The target was the polymer-forming cytoskeletal protein from Acetobacteraceae.

Target sequence: MPGAPRQAGPERRTLVVGRGISVQGTVQDAERLVVEGTVESSMIQATELSVTQGGVFRGGIEVEDAEVGGTIDGTLTVNGSLTIRATGRLIGKAKCRRLKVEDGGQITGQLEMITDGAARPGLSEGAKASEKKEAAAS

Starting minibinder sequence: SRRLFLQPFPDGKLLVEVIRDGKTRRILLDRRSPNRKRTQRRIAKFLRENGYRIVFYEDGTLEIEPLN

Predicted starting complex, target first:
Amino acid sequence: MPGAPRQAGPERRTLVVGRGISVQGTVQDAERLVVEGTVESSMIQATELSVTQGGVFRGGIEVEDAEVGGTIDGTLTVNGSLTIRATGRLIGKAKCRRLKVEDGGQITGQLEMITDGAARPGLSEGAKASEKKEAAAS
Amino acid sequence: SRRLFLQPFPDGKLLVEVIRDGKTRRILLDRRSPNRKRTQRRIAKFLRENGYRIVFYEDGTLEIEPLN
């Protein structure tokens, strides 16, 4: 273990809070947090969050990507993609860059989408004329 | 930079708000409206005019991302 920093080590540091387990406190150094039970924490930082159906997270968490199939109640910051599954429920405030919500997924509260301020406006004219036909083809 | 806010309400209304260059634009949508395609076109047009793309899938999934 002397070596240099091994950010992309062969083993992901994953914490699973299983069904029936309740954790109150904080989590450090986890890359992936899986919540099947209940976690209450004022602030957690990780790379990936998965709250499965039946799982509950209360408090604050900041991640790169999140998948919500259970309940989050509090403040969630996702610096990349947030997916709310059909069984998922987000209560409170959230920030993300990209949002995907499956049919049935719920947001109660506010969601703010983050945009990189360095980019120029993408399109000066929209695909509106060409979009007419393809929107109908869905 | 721009910021997009989404505020759902218990009665099925959805407020969509974009703040860009100090200016705020809003649209209020009713997710319970039976005319789903018109509602989808209205939100898609609003988002596109304000720097976001939305995609609606057949299974009811939606995705939103910036147009950078």

Every structure and every effect on binding described here was a computational prediction, not a measurement.

The first variant changed the binder's Gly60 to Lys. This glycine sat in the fifth strand and only grazed the target's Val101 and Asp103. With the starting design as reference, predicted affinity for the target decreased sharply. The variant could not be placed on the target with any confidence. A lysine near an aspartate might look attractive, but glycine fits tight spaces and backbone angles that other residues cannot, and that may have mattered more here. The starting design remained the current lead.

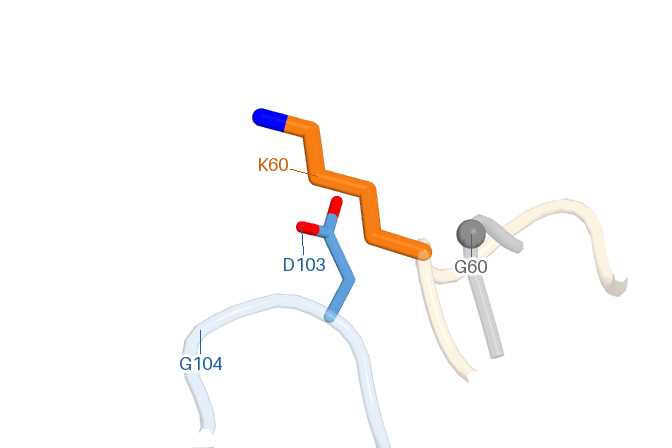
Gly60 to Lys is laid onto the starting pose near target Asp103 and Gly104, with the old side chain gray, the new one orange and target residues blue. The close-ups each come from a single predicted structure, whose polar contacts are dashed; some don't hold up in repeat predictions, and the text doesn't count them.

The next variant combined Tyr52 to Phe, in the binder's fourth strand, with Leu62 to Phe and Ile64 to Ala, in its fifth. Tyr52 had brushed the target's Met113 and Thr115. Leu62 had lain against target Val101 and shared a backbone hydrogen bond with it, while Ile64 had bonded to the backbone of target Leu99 and rested on Met113. In simulations of the complex, this variant bound far more favorably than the current lead and replaced it, carrying all three mutations forward.

Phe52 now packed properly against target Met113 and Thr115. Phe62 kept the leucine's contacts, and Ala64 kept its backbone bond but fell short of Met113 in this model. The binder also moved, bringing its Arg3, Phe5 and Leu6 against the target's Glu112, Gln110 and Leu99, respectively, while its Gln7 lost a hydrogen bond to the backbone of target Gly109. Removing the tyrosine hydroxyl may have suited the greasy methionine, and trading bulk between positions 62 and 64 may have seated the strand better, but no single mutation could be given the credit.

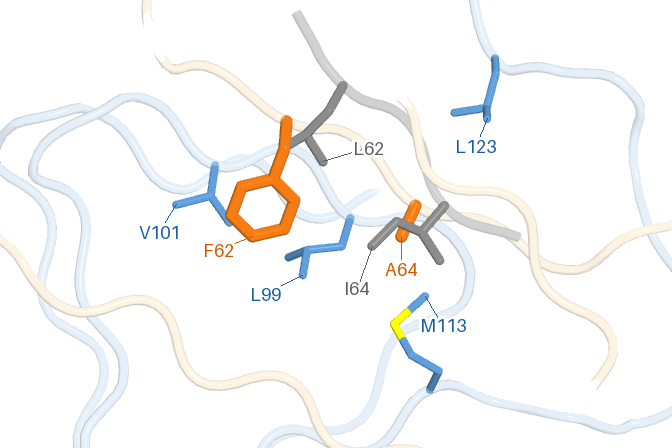
Ile64 to Ala and Leu62 to Phe are shown with target Leu99, Val101 and Met113, the old binder laid onto the new pose.

Glu65 to Val altered a fifth-strand residue that lay against the target's Arg98. Relative to the current lead, the mutation made the design a much poorer predicted binder. Valine still touched Arg98, so the contacts alone did not explain the drop. Although valine generally suits a strand, it cannot offer an arginine a complementary charge, and I suspect that attraction had been useful even without a defined salt bridge.

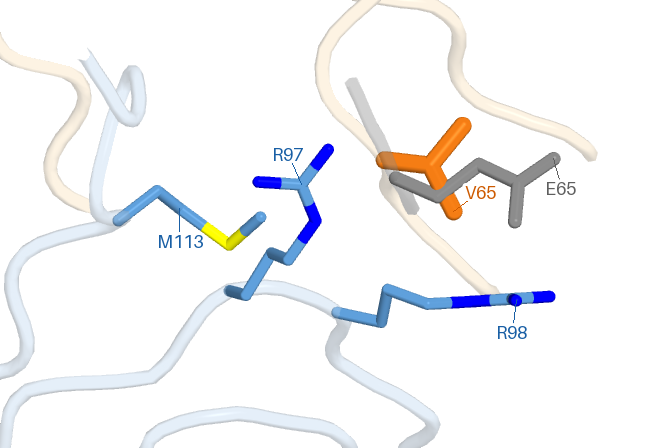
Glu65 to Val is shown beside target Arg97, Arg98 and Met113.

Arg36 to Lys exchanged one positive side chain for another in the binder's helix, at a position with no lasting contact with the target. On this prediction, the mutation would make binding weaker, and it was not kept. The lysine also stayed clear of the target, yet the binder sat differently. Arginine's broader capacity for hydrogen bonding might have mattered within the binder, but the interface offered no explanation.

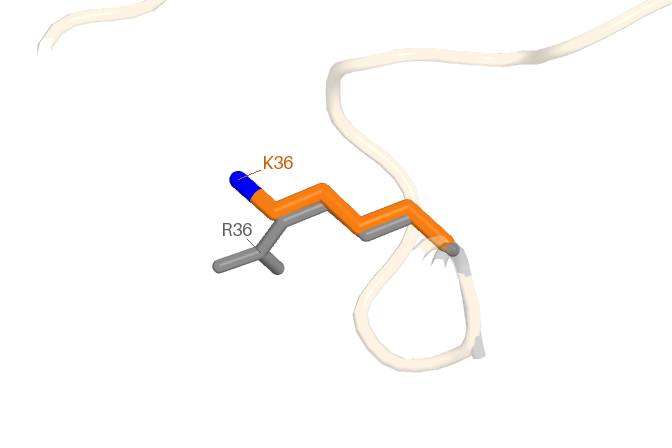
Arg36 to Lys is shown with no target residue close enough to draw.

Arg42 to Glu reversed a charge farther along the helix, again where the side chain had no regular partner on the target. This mutation was expected to leave binding about as it was. The glutamate found no partner either, which suggested that the sign of the charge here mattered little to the interface. The current lead kept its arginine.

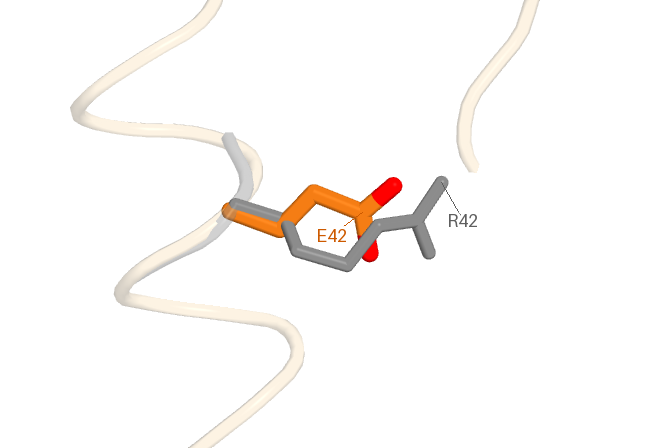
Arg42 to Glu is shown with no target residue within drawing distance.

Thr61 to Phe placed an aromatic ring in the fifth strand, where the threonine had nestled against the target's Lys100 and Glu102. The predicted binding outcome, compared with the current lead, was a large loss. No reliable arrangement of the complex emerged. Threonine is small, polar and comfortable in a strand, and it probably suited those charged neighbors much better than a bulky hydrophobic ring did.

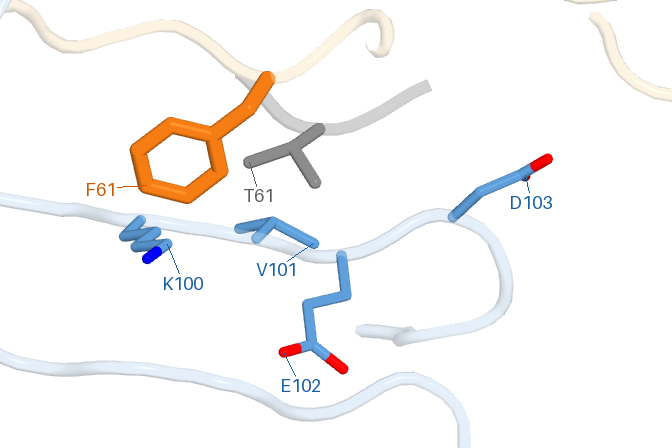
Thr61 to Phe is laid onto the earlier pose beside target Lys100, Val101, Glu102 and Asp103.

Lys37 to Phe made an aromatic substitution in the helix, at a residue that did not consistently reach the target. Computed affinity was roughly maintained, and the current lead stood. The phenylalanine did not engage the target, although the binder shifted and its Arg3 stopped packing against target Glu112. With no target surface to cover, the added hydrophobic group presumably had little to contribute.

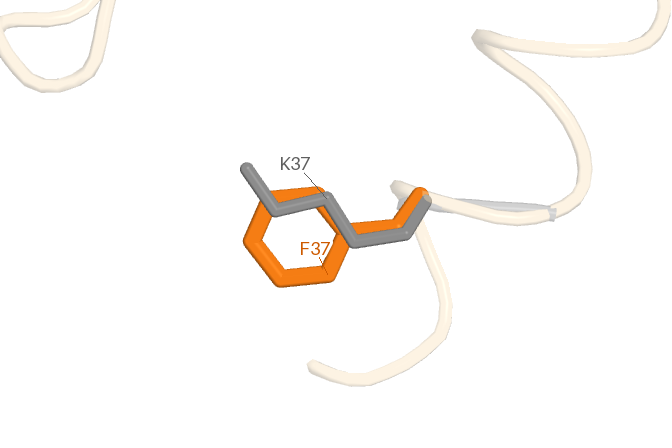
Lys37 to Phe is shown with the old binder laid onto the new pose and no target residue nearby.

Ala44 to Thr enlarged another helix residue that had no persistent target contact. In simulations, this variant bound far less favorably than the current lead. Thr44 made no steady contact of its own, but the binder repositioned. Its Arg2 gained packing and a backbone hydrogen bond with target Thr115, while its Leu6, Pro8 and Pro10 came away from the target's Met113, Val101 and Gln106, respectively. Threonine branches close to the backbone and suits a helix less well than alanine, so it may have disturbed the fold that supported the first strand.

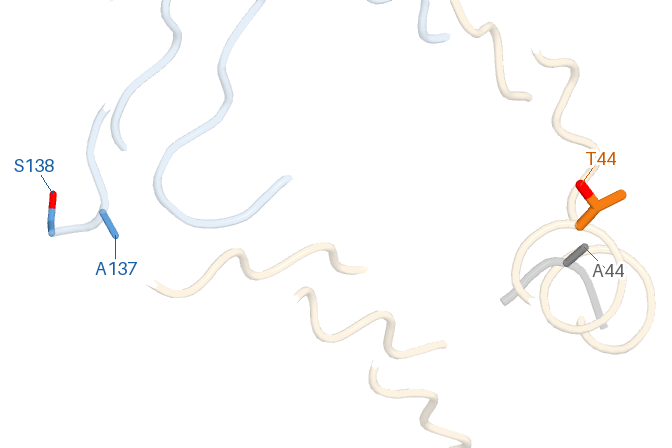
Ala44 to Thr is shown with target Ala137 and Ser138.

Ile54 to Phe changed a fourth-strand residue that likewise had no stable contact with the target. Relative to the current lead, it produced a much poorer binder in the model. The ring stayed out of the interface, but the pose changed: binder Leu6 lost the target's Leu99 and Met113, and binder Pro8 lost Val101. My reading is that the larger side chain altered the binder's internal packing and so displaced the first strand.

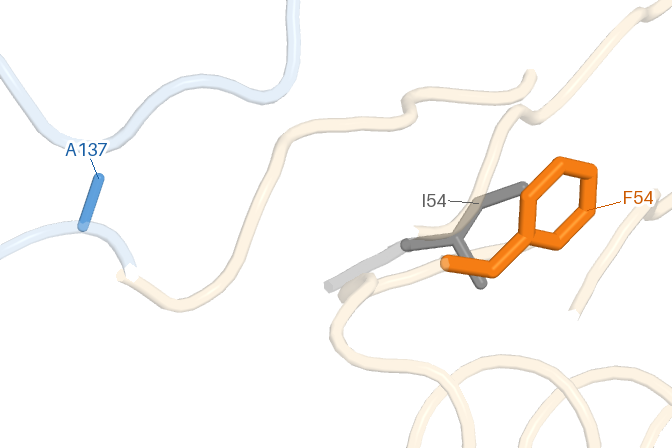
Ile54 to Phe is shown with target Ala137.

Another variant brought together Phe5 to Tyr, Arg31 to Glu and Glu65 to Tyr. In the first strand, Phe5 had lain across the target's Gln110 and Glu112; the loop residue Arg31 had just reached target Asp103; and Glu65 had rested on target Arg98. On this prediction, the combination would make binding much weaker. The complex was too uncertain for new contacts to be read. A glutamate near Asp103 could have been repelled, and position 65 again lost its negative charge beside Arg98, as it had with valine. Neither effect could be separated from that of the new hydroxyl at position 5.

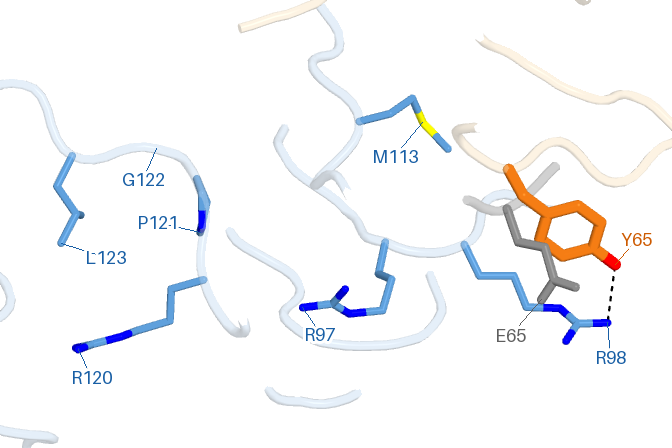
Glu65 to Tyr is shown among target residues including Arg97, Arg98 and Met113.

Arg48 to Leu removed a charge from the helix, at a site with no sustained target contact. The mutation was expected to weaken binding compared with the current lead. Leucine made no contact itself, but the binder moved, its Arg2 settling against target Thr115 as its Leu6 left the target's Leu99 and Met113 and its Pro8 left Val101. These losses resembled those seen with Thr44 and Phe54, again suggesting an indirect effect on how the first strand was presented.

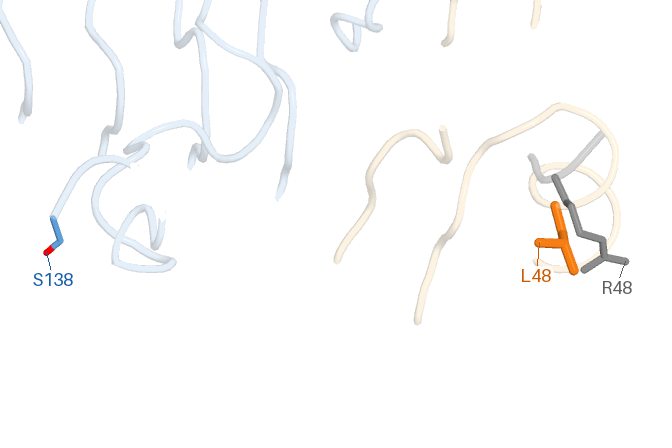
Arg48 to Leu is shown with target Ser138.

Phe56 to Asp put a small acidic residue in the fourth strand, replacing a ring that had no regular contact with the target. Against the current lead, the computed binding outcome was a heavy loss. The variant had no dependable position on the target. The phenylalanine may have helped hold the binder together, a job for which a charged residue with little preference for strands would be ill suited.

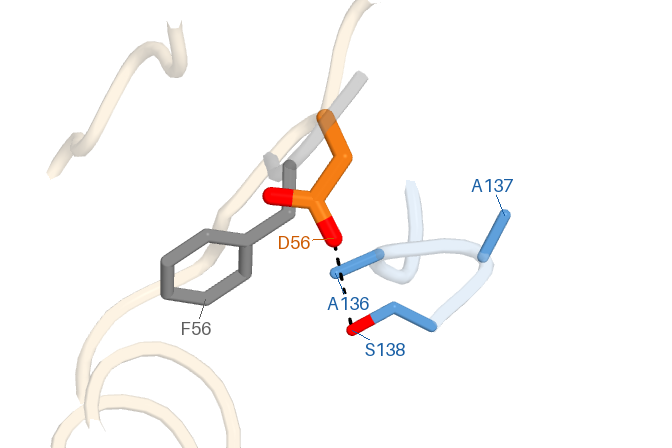
Phe56 to Asp is shown with target Ala136, Ala137 and Ser138.

Phe56 to Val replaced the same noncontacting ring with a hydrophobic residue that favors strands. Predicted affinity decreased steeply from that of the current lead, and again no convincing complex formed. Charge alone therefore could not account for both results at this position. Aspartate and valine both lack the size and flat surface of phenylalanine, which the binder's own packing probably needed.

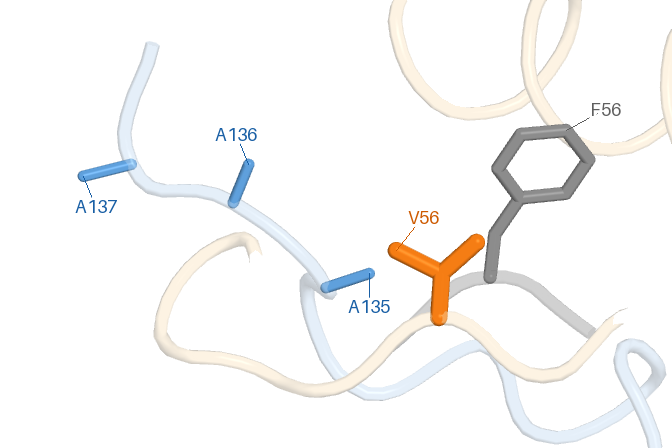
Phe56 to Val is shown with target Ala135, Ala136 and Ala137.

Arg2 to Pro changed the loop just ahead of the first strand. The arginine had leaned on target Thr115 in the starting design but had no steady partner in the current lead. In simulations of the complex, the proline variant bound far more favorably, and it became the current lead. The pose shifted, with Pro2 only skimming Thr115, a contact that seemed too light to explain so large a gain. Proline restricts the backbone and may have steadied the entry into the strand, though removing the long, charged arginine could also have helped.

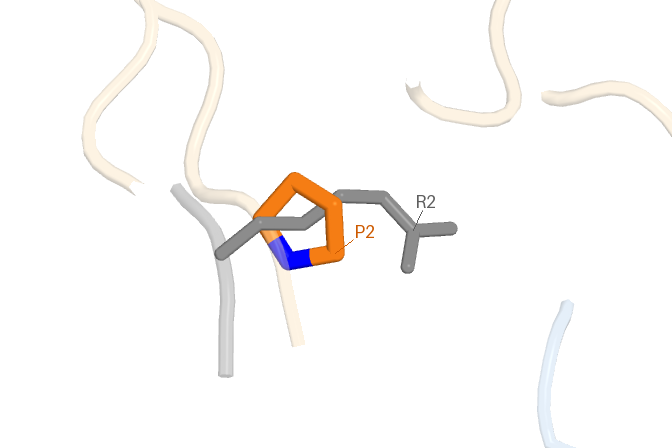
Arg2 to Pro is shown with the old binder laid onto the new pose and no target residue near enough to draw.

Pro8 to Val came next, within the first strand. This proline had packed against the target's Val101 and Ile107 and shared a backbone hydrogen bond with Ile107. Relative to the current lead, the mutation made the design a better predicted binder, and it was carried forward alongside Pro2. Val8 kept both the bond and the packing with Ile107, and lay against target Gln106 in place of Val101. Elsewhere, binder Pro10 gained target Thr108, while binder Leu6 lost Leu99. Valine favors an extended backbone and restores the amide hydrogen that proline lacks, so it probably made a more regular strand.

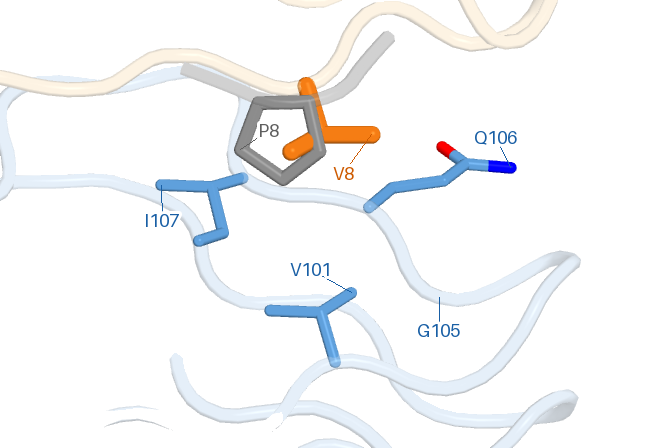
Pro8 to Val is shown beside target Val101, Gly105, Gln106 and Ile107.

Arg32 to Lys was a conservative exchange at a loop position with no consistent hold on the target. It was expected to leave binding essentially as it was, and the current lead did not change. The lysine made no lasting contact either, although binder Gln7 came to rest against target Gly109. The loop apparently accommodated either basic residue.

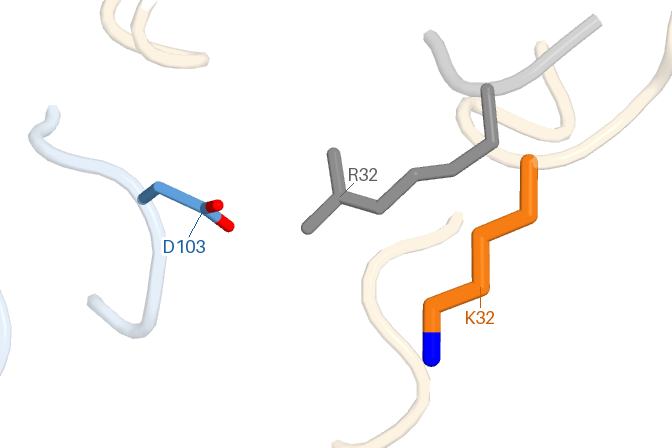
Arg32 to Lys is shown with target Asp103.

Leu6 to Pro, Glu17 to Thr and Ala64 to Val were made together. Leu6 had formed a backbone hydrogen bond with target Leu111, and Ala64 had done so with target Leu99; in the current lead, both also touched target Met113. Glu17, in the second strand, had no regular target contact. The predicted binding outcome, compared with the current lead, was a wash, and the mutations were not kept.

In a shifted pose, Pro6 lost the backbone bond, consistent with its missing amide hydrogen, but packed against the target's Leu99, Leu111 and Met113. Val64 retained the alanine's contacts, and Thr17 stayed out of the interface. Broader hydrophobic packing may have offset the lost bond, although the individual effects could not be untangled.

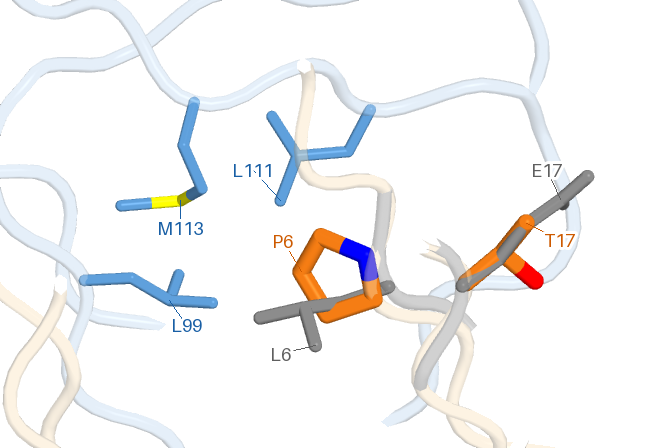
Leu6 to Pro and Glu17 to Thr are shown with target Leu99, Leu111 and Met113.

The best design overall carried Arg2 to Pro, Pro8 to Val, Tyr52 to Phe, Leu62 to Phe and Ile64 to Ala. It was predicted to bind far better than the starting design, and its interface was modelled with confidence.

Final sequence: SPRLFLQVFPDGKLLVEVIRDGKTRRILLDRRSPNRKRTQRRIAKFLRENGFRIVFYEDGTFEAEPLN

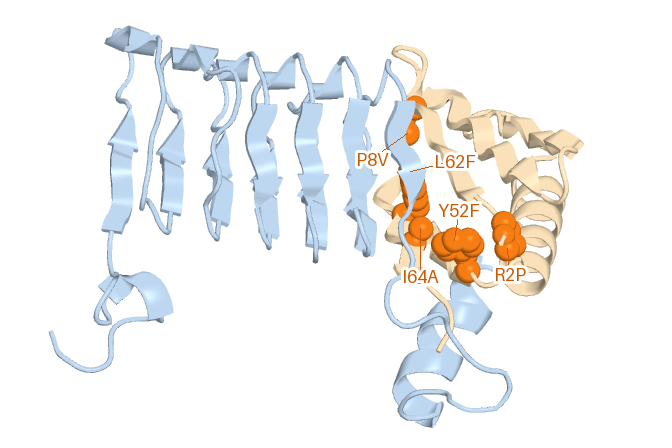
The whole final complex is shown with the target pale blue, the binder pale orange and the side chains that differ from the start as orange spheres.

What the predictions favored against this target was backbone pairing along two binder strands, reinforced by hydrophobic side chains. In the first strand, Leu4, Leu6 and Val8 bonded to the target's Met113, Leu111 and Ile107, respectively; in the fifth, Phe62 and Ala64 bonded to its Val101 and Leu99. The binder's Leu4, Leu6, Phe52 and Ala64 gathered around target Met113, and Phe62 covered Leu99 and Val101. Phenylalanines at 52 and 62 with a small residue at 64 were favored as a set. Proline was preferred to arginine at loop position 2, and valine to proline at strand position 8.

Between those hydrophobic positions, the favored design met the target's charges mostly with polar partners: binder Arg3 formed a salt bridge with Glu112, the small Thr61 lay by Lys100 and Glu102, Glu63 by Lys100, and Glu65 by Arg98. The predictions argued against lysine in place of Gly60, a bulky ring at 61 and losing the acid at 65. They also favored keeping the binder's Arg36, Ala44, Arg48, Ile54 and Phe56, which had no steady contact with the target but probably helped hold the binding strands in place.